Changing a nanobody against a Paenibacillus DUF4097 protein

The binder covers a stretch of beta strands and adjoining loops, mostly near the N-terminus of its target, a DUF4097 family beta strand repeat-containing protein from Paenibacillus. This surface mixes aliphatic side chains with small polar ones.

Target sequence: MNNDVDVSATSGNVNIQLDEETPDATWMLQSGSGRRSVAVPLQDRNESNRKTEGRTGDGEFEVKLKTSSGNISIK

Starting nanobody: QVQLVESGGGLVQAGGSLRLSCTASGRTFIIKATAWFRQAPGKERDRVSAITVPLDITWYHDSVKGRFTISRDNAKNTVYLQMNSLKPEDTAVYYCAAGETTKIEEAEDYDYWGQGTQVTVSS

A model of the two together, with the target as the first chain:
Amino acid sequence: MNNDVDVSATSGNVNIQLDEETPDATWMLQSGSGRRSVAVPLQDRNESNRKTEGRTGDGEFEVKLKTSSGNISIK
Amino acid sequence: QVQLVESGGGLVQAGGSLRLSCTASGRTFIIKATAWFRQAPGKERDRVSAITVPLDITWYHDSVKGRFTISRDNAKNTVYLQMNSLKPEDTAVYYCAAGETTKIEEAEDYDYWGQGTQVTVSS
């Protein structure tokens, strides 16, 4: 069973507000010309030109967020 | 077997606000994503905003960023679209759509659709 999240867009902003809980997730954030802003600590953080990867908790499920010309924000 | 009913559309002056609601009934537990689309006459349906469950991941088209806010109320099986600072180009029929996965890219990713609600923004 796949409870993974896959959100992608050509444009537009992708946002997550983590008010009370940090999920057990492996994060894969991909942006083209926008910024990636991650306000929560990521374990095993790996940055490259267009990608930010990292893990919260035990990384149980995968969260992929992509936008070509927008911002990605995790608070 | 999910049914979606939109409400809250209407006529408003530019700069005004409207709040759209999308209420789901039936087997609502299978819904993993809900989105708003809009379609102006003679145009294809465009994505406006989307929200996933159980993790509230939201997405906004650039044309509505900072003006529209999507939210959900699980107790009421309802997703809202708060539309502020409305412009004439926001005029369209707004459709609520729901899918059984968190893939929110295309209209084809959504399994259930509402009837649409008209939003008209006068100059």

All structures and changes in binding described here are computed, and none is measured. Numbering runs sequentially along each chain, without an antibody numbering scheme. Each trial alters the template, the best binder so far, and is compared with it.

Trial 1 makes Ile57→Tyr/Trp59→Phe in the binder's CDR2. Ile57 lies against target Val5, Val7, Ile16 and Leu65, while Trp59 covers target Ala9 and Gly12 and hydrogen-bonds to the Ser11 backbone. In which direction, if any, does binding move?

Prediction: Sharply downward, with no reliable model of the complex. Tyrosine may crowd the aliphatic patch, and phenylalanine lacks the indole's hydrogen-bond donor, but their effects cannot be separated.

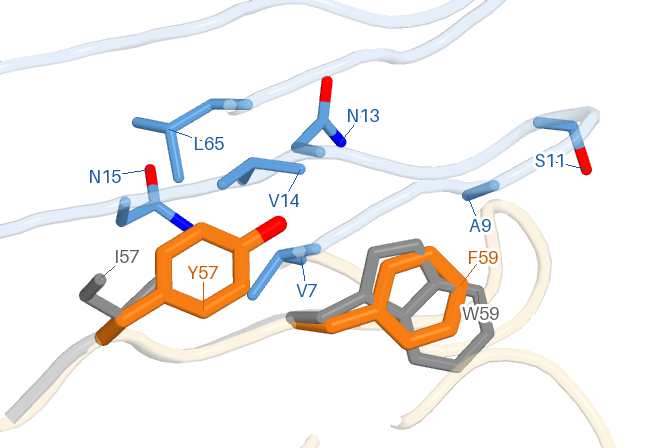
Ile57→Tyr/Trp59→Phe laid onto the template's pose near target Val7, Ser11 and Leu65, with old side chains gray, new ones orange and target residues blue. These views use one predicted model apiece and draw its polar contacts as dashes; a bond that most other predictions lack is treated as absent in the text.

Trial 2 makes Thr52→Ile/Ile57→Leu in CDR2. Thr52 only grazes target Val7, which belongs to the patch under Ile57. Would this variant bind less well than the template?

Prediction: Yes, less well, and its placement is uncertain. Both new residues are hydrophobic, so shape may matter here, though either could be responsible.

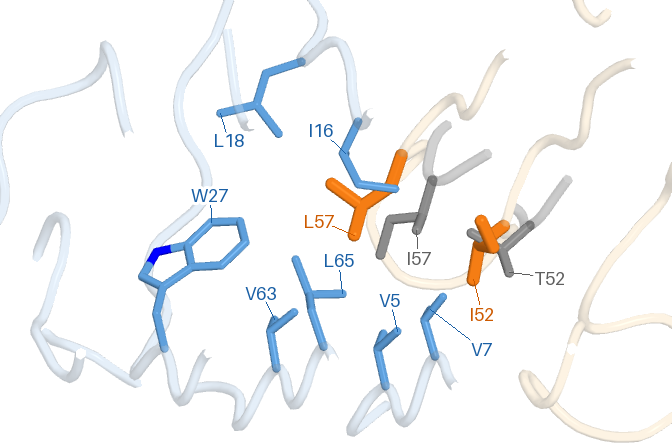
Thr52→Ile/Ile57→Leu near target Val5, Val7, Ile16 and Leu65.

Trial 3 makes Thr58→Gln/Thr102→Tyr. Thr58, in CDR2, hydrogen-bonds to the backbone of target Asn15. Thr102, in CDR3, rests on target Val5 and bonds to the Asp6 backbone. Is binding lower or higher afterward?

Prediction: Higher, and this becomes the template. Gln58 keeps the backbone pairing while also packing against and hydrogen-bonding to Asn15, as suits two amides. Tyr102 stays on Val5 without the Asp6 bond, and binder Asp62 gains a bond to target Asn13. Either change, or both, could supply the gain.

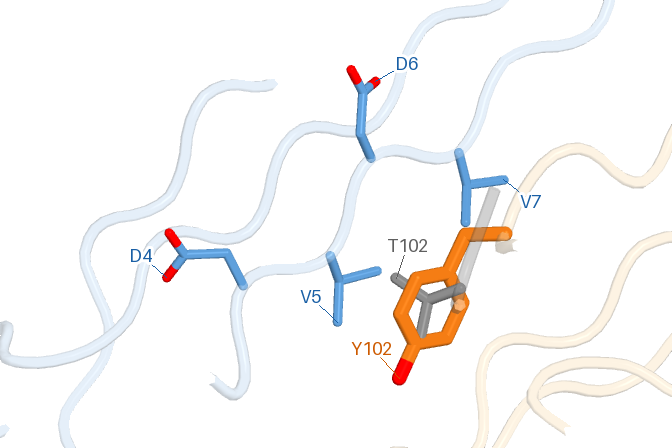
Thr102→Tyr beside target Val5, Asp6 and Val7.

Trial 4 makes Asp56→Leu/Tyr102→Arg. Asp56, in CDR2, brushes target Asn15, Ile16 and Gln17, and Tyr102 rests on target Val5. What happens to affinity?

Prediction: Affinity falls steeply, and no dependable pose emerges. A charge beside the valine may be costly, as may leucine at a largely polar edge.

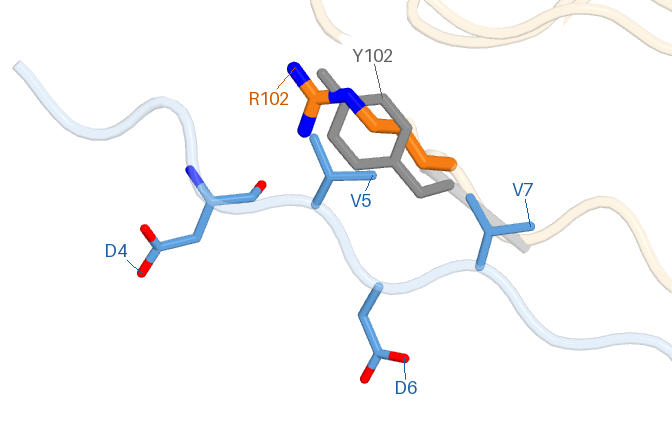
Tyr102→Arg laid onto the template's pose near target Asp4, Val5 and Asp6.

Trial 5 makes Leu55→Trp in CDR2, where leucine now contacts target Ile16, Trp27 and Val63. Does this give the target a stronger partner?

Prediction: No, an equivalent one, so the template stays. Trp55 touches target Asn3, Val5, Ile16, Pro23 and Val63 and bonds to the Asn3 backbone. The site seems to have room for a ring, but lost contacts, including binder Trp59 with target Ala9, may offset the gains.

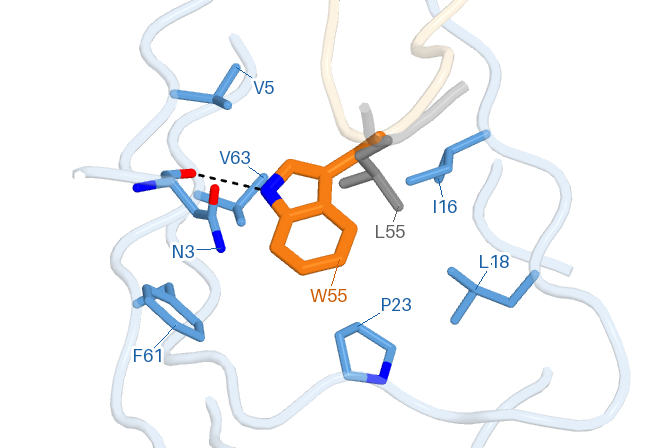
Leu55→Trp among target Asn3, Val5, Ile16, Pro23 and Val63.

Trial 6 makes Asp56→Glu, at the position that skims target Asn15, Ile16 and Gln17. Is the target held more firmly?

Prediction: No, just as firmly, and Asp56 is retained. Glutamate makes the same glancing contacts with the same charge, so its extra length apparently adds little.

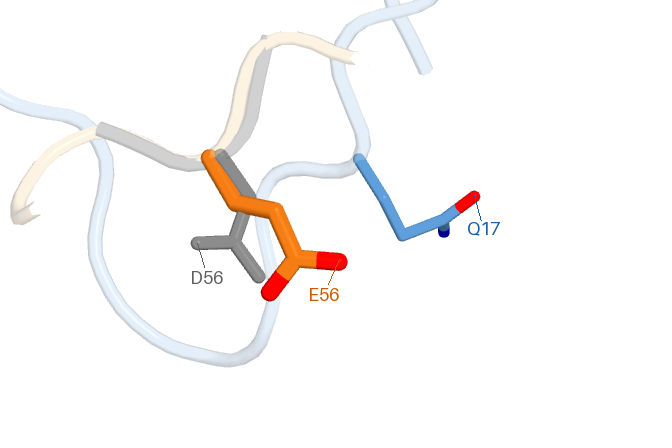
Asp56→Glu beside target Gln17.

Trial 7 makes Gln58→Leu/Trp59→His. Gln58 bonds to target Asn15, while Trp59 lies over target Ala9, Ser11 and Gly12 and bonds to the Ser11 backbone. Which way, if at all, does binding shift?

Prediction: Far downward, with no trustworthy pose. Leucine has no side-chain hydrogen bond to offer and histidine covers less surface, so both may contribute.

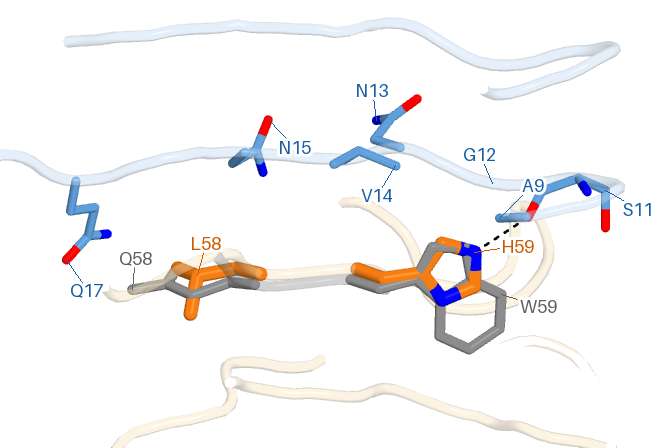
Gln58→Leu/Trp59→His near target Ala9, Ser11, Gly12 and Asn15.

Trial 8 makes Tyr102→Met, replacing the ring on target Val5. Would the variant bind less well than the template?

Prediction: Yes, less well. Met102 reaches target Val5 and Val7, but binder Trp59 loses target Ala9. A rigid ring may suit this strand better than a flexible chain, even one that touches more residues.

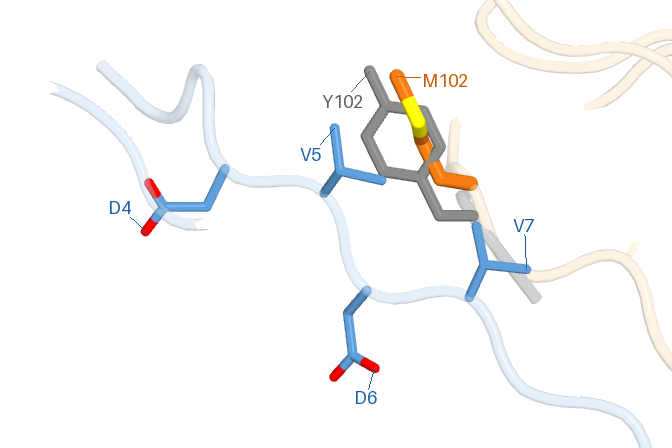
Tyr102→Met beside target Val5 and Val7.

Trial 9 makes Trp59→Tyr, where the indole covers target Ala9, Ser11 and Gly12. Is binding lower or higher?

Prediction: Neither; it is essentially the same, and Trp59 stays. Tyr59 covers Ala9 and Gly12 without bonding to Ser11, while binder Asp56 gains a backbone bond to target Gln17. A broad ring over these small residues may matter more than the Ser11 bond.

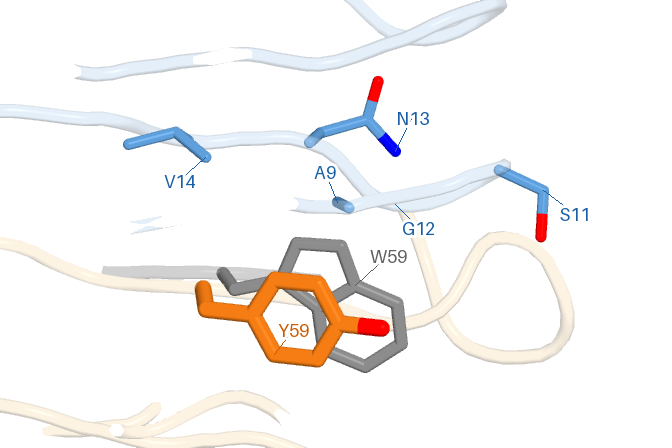
Trp59→Tyr over target Ala9, Ser11 and Gly12.

Trial 10 makes Trp59→Leu, at the same site over target Ala9, Ser11 and Gly12. How does affinity respond?

Prediction: Affinity falls. Leu59 contacts target Val14 instead, and binder Asp62 loses its bond to target Asn13. Branched leucine probably cannot cover the loop as tryptophan and tyrosine do.

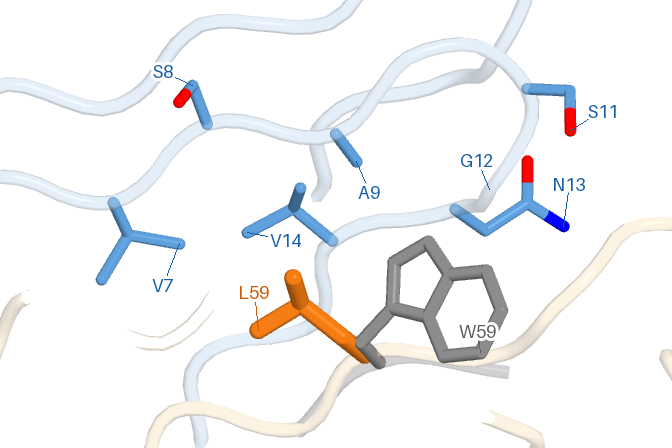
Trp59→Leu near target Ala9, Gly12 and Val14.

Trial 11 makes Leu55→Arg, where leucine meets target Ile16, Trp27 and Val63. Does the target gain a stronger partner?

Prediction: No, a much weaker one, with no settled pose. The likely cost is placing a charged group among nonpolar side chains.

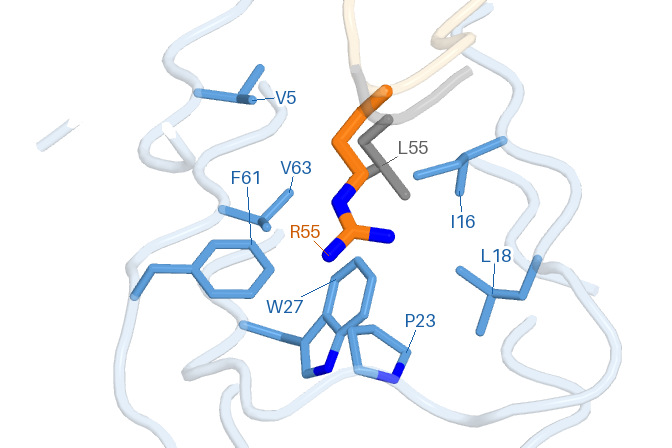
Leu55→Arg among target Ile16, Trp27 and Val63.

Trial 12 makes Thr52→Asn, where threonine lightly touches target Val7. Does this leave the target bound more firmly?

Prediction: No, less firmly. The binder shifts, and Asn52 grazes target Val5. Binder Leu55 trades target Ile16, Trp27 and Val63 for Pro23 and Phe61, while binder Asp56 nears the like charge of target Asp19. Thr52 may help position CDR2 despite its slight contact.

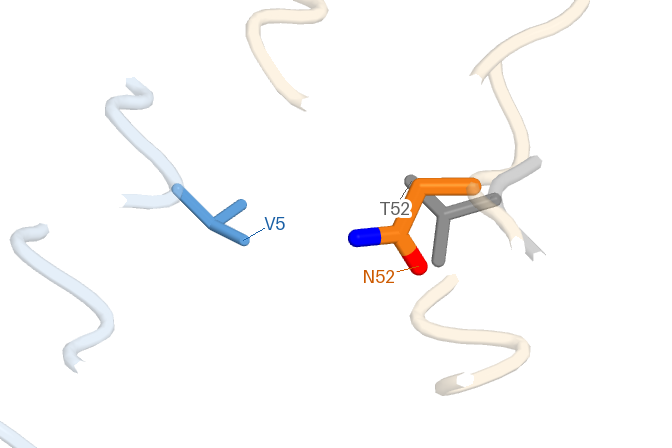
Thr52→Asn near target Val5, with the old binder laid onto the new pose.

Trial 13 makes Tyr102→Val, again at the contact with target Val5. In which direction, if any, does binding go?

Prediction: Downward. Val102 only skims target Asp6 and Val7, and binder Leu55 loses target Trp27. Valine seems too short to replace the ring.

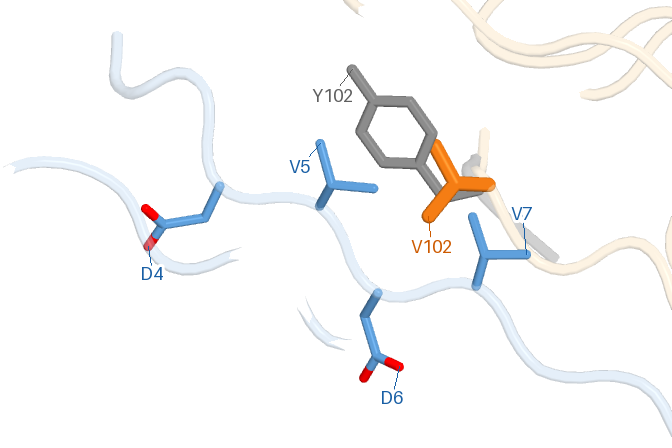
Tyr102→Val beside target Val5, Asp6 and Val7.

Trial 14 makes Glu105→Asn in CDR3. In the template, glutamate contacts target Ala9 and Thr10, bonding to both the backbone and side chain of Thr10. Would the variant bind less well?

Prediction: Yes, less well. Asn105 bonds only to the target Ser8 backbone. Shorter and neutral, it probably cannot engage the loop's hydrogen-bond donors as the carboxylate does.

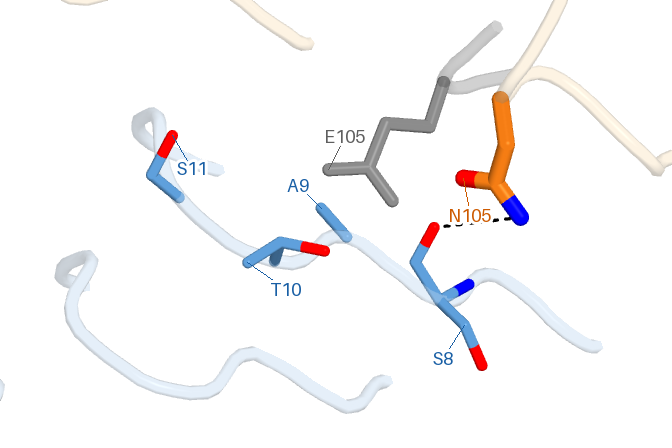
Glu105→Asn near target Ser8, Ala9 and Thr10.

Trial 15 makes Leu55→Phe/Gln58→Ile. Leu55 sits against target Ile16, Trp27 and Val63, and Gln58 bonds to target Asn15. Is binding lower or higher?

Prediction: Much lower, and the complex cannot be modelled reliably. Since position 55 tolerates tryptophan, losing the Gln58 amide is the likelier cause, though this trial does not isolate it.

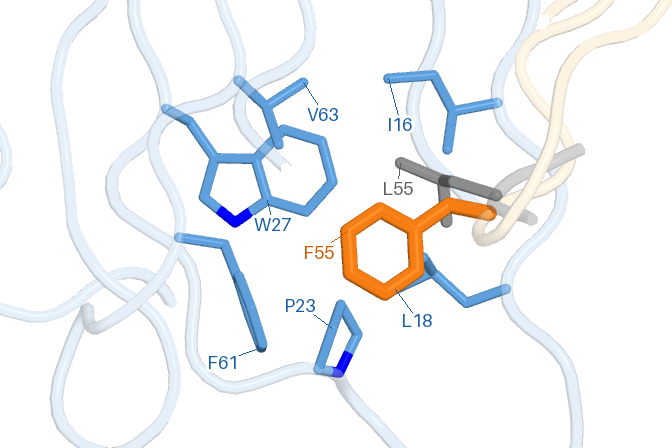
Leu55→Phe among target Ile16, Trp27 and Val63.

Trial 16 makes Leu55→Ile, rearranging the side chain that meets target Ile16, Trp27 and Val63. What becomes of affinity?

Prediction: Affinity holds steady, and the template is unchanged. Ile55 lies against target Phe61 instead, apparently exchanging one hydrophobic contact for another of similar value.

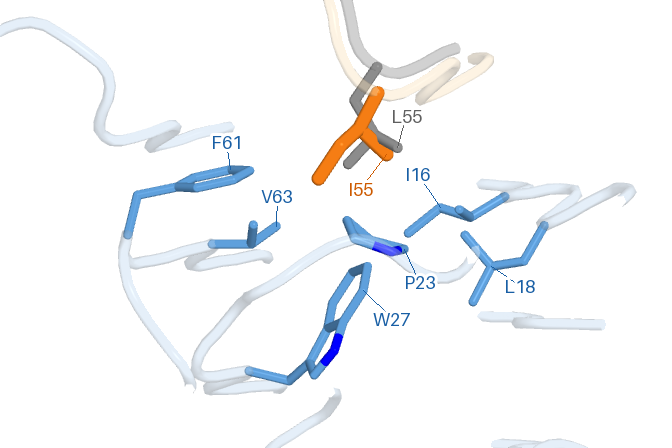
Leu55→Ile near target Ile16, Phe61 and Val63.

Trial 17 makes Ile104→Leu in CDR3, where isoleucine rests on target Val7. Does this give the target a stronger partner?

Prediction: Yes, a stronger one, which becomes the template. Leu104 keeps Val7 and adds a backbone bond with target Ser8, while binder Tyr102 spreads onto target Asp6 and Val7. Moving the branch away from the backbone may let CDR3 settle closer to the strand, outweighing a lost bond between binder Glu105 and target Thr10.

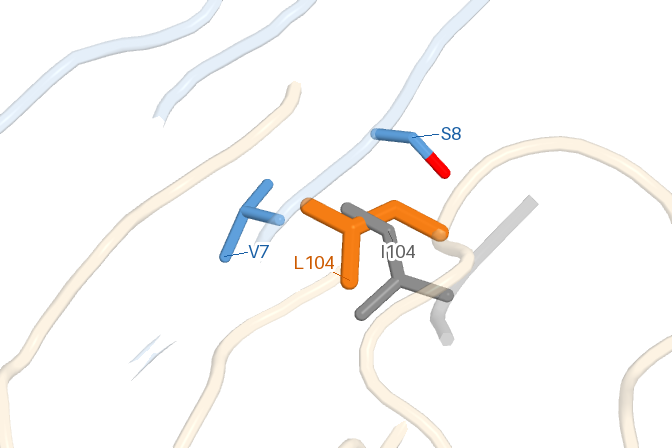
Ile104→Leu beside target Val7 and Ser8.

Trial 18 makes Leu55→Tyr, where leucine in this template contacts target Trp27 and Val63. Is the target held more firmly?

Prediction: Yes, more firmly, and the change is kept. Tyr55 touches target Asn3, Val5, Pro23 and Val63 and bonds to the Asn3 backbone, while binder Pro54 gains Asn3 and Val5. A ring with a polar tip plausibly suits this site. Tryptophan made similar contacts without a gain, so the difference may lie in ring shape or in the newer template.

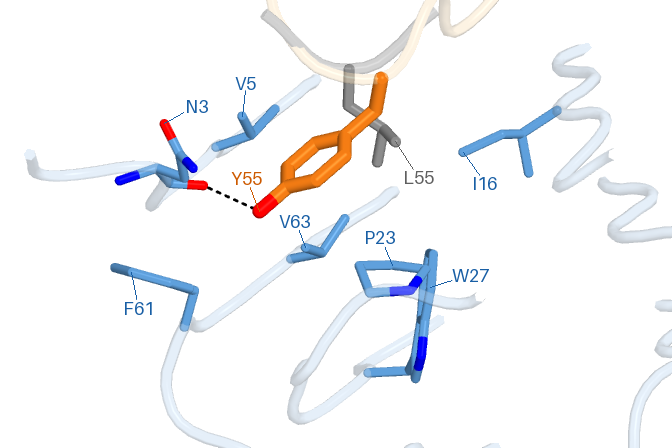
Leu55→Tyr among target Asn3, Val5, Pro23 and Val63.

The best design carries Leu55→Tyr/Thr58→Gln/Thr102→Tyr/Ile104→Leu. It is predicted to bind far better than the starting nanobody, and its interface is modelled with confidence.

Final nanobody: QVQLVESGGGLVQAGGSLRLSCTASGRTFIIKATAWFRQAPGKERDRVSAITVPYDIQWYHDSVKGRFTISRDNAKNTVYLQMNSLKPEDTAVYYCAAGETYKLEEAEDYDYWGQGTQVTVSS

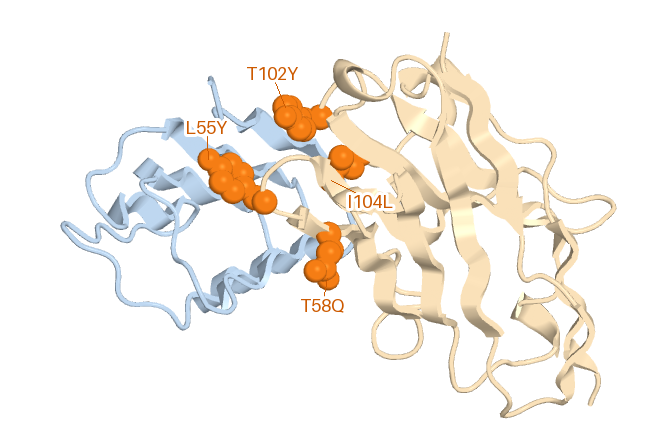
The whole final complex, with the target pale blue, the binder pale orange and side chains that differ from the start as orange spheres.

The predictions favor a binder that pairs its backbone with the target's at Ser8, Asn13 and Asn15 and covers the hydrophobic surface nearby. In CDR2, that means tyrosine at 55 reaching target Asn3, isoleucine at 57 on target Val7, Ile16 and Leu65, glutamine at 58 facing target Asn15, and tryptophan or tyrosine at 59 over target Gly12. Framework Tyr60, Asp62 and Lys65 bond to target Asn13. In CDR3, they favor tyrosine at 102 and leucine at 104 along the target's Val5 to Ser8 stretch, with glutamate at 105 bonding to target Thr10 and Ser11.

They disfavor arginine at binder position 55, asparagine at 52 or 105, leucine at 59, and methionine or valine at 102. Replacing Ile57, or putting an aliphatic residue at 58, also looks risky, although that evidence comes only from paired changes.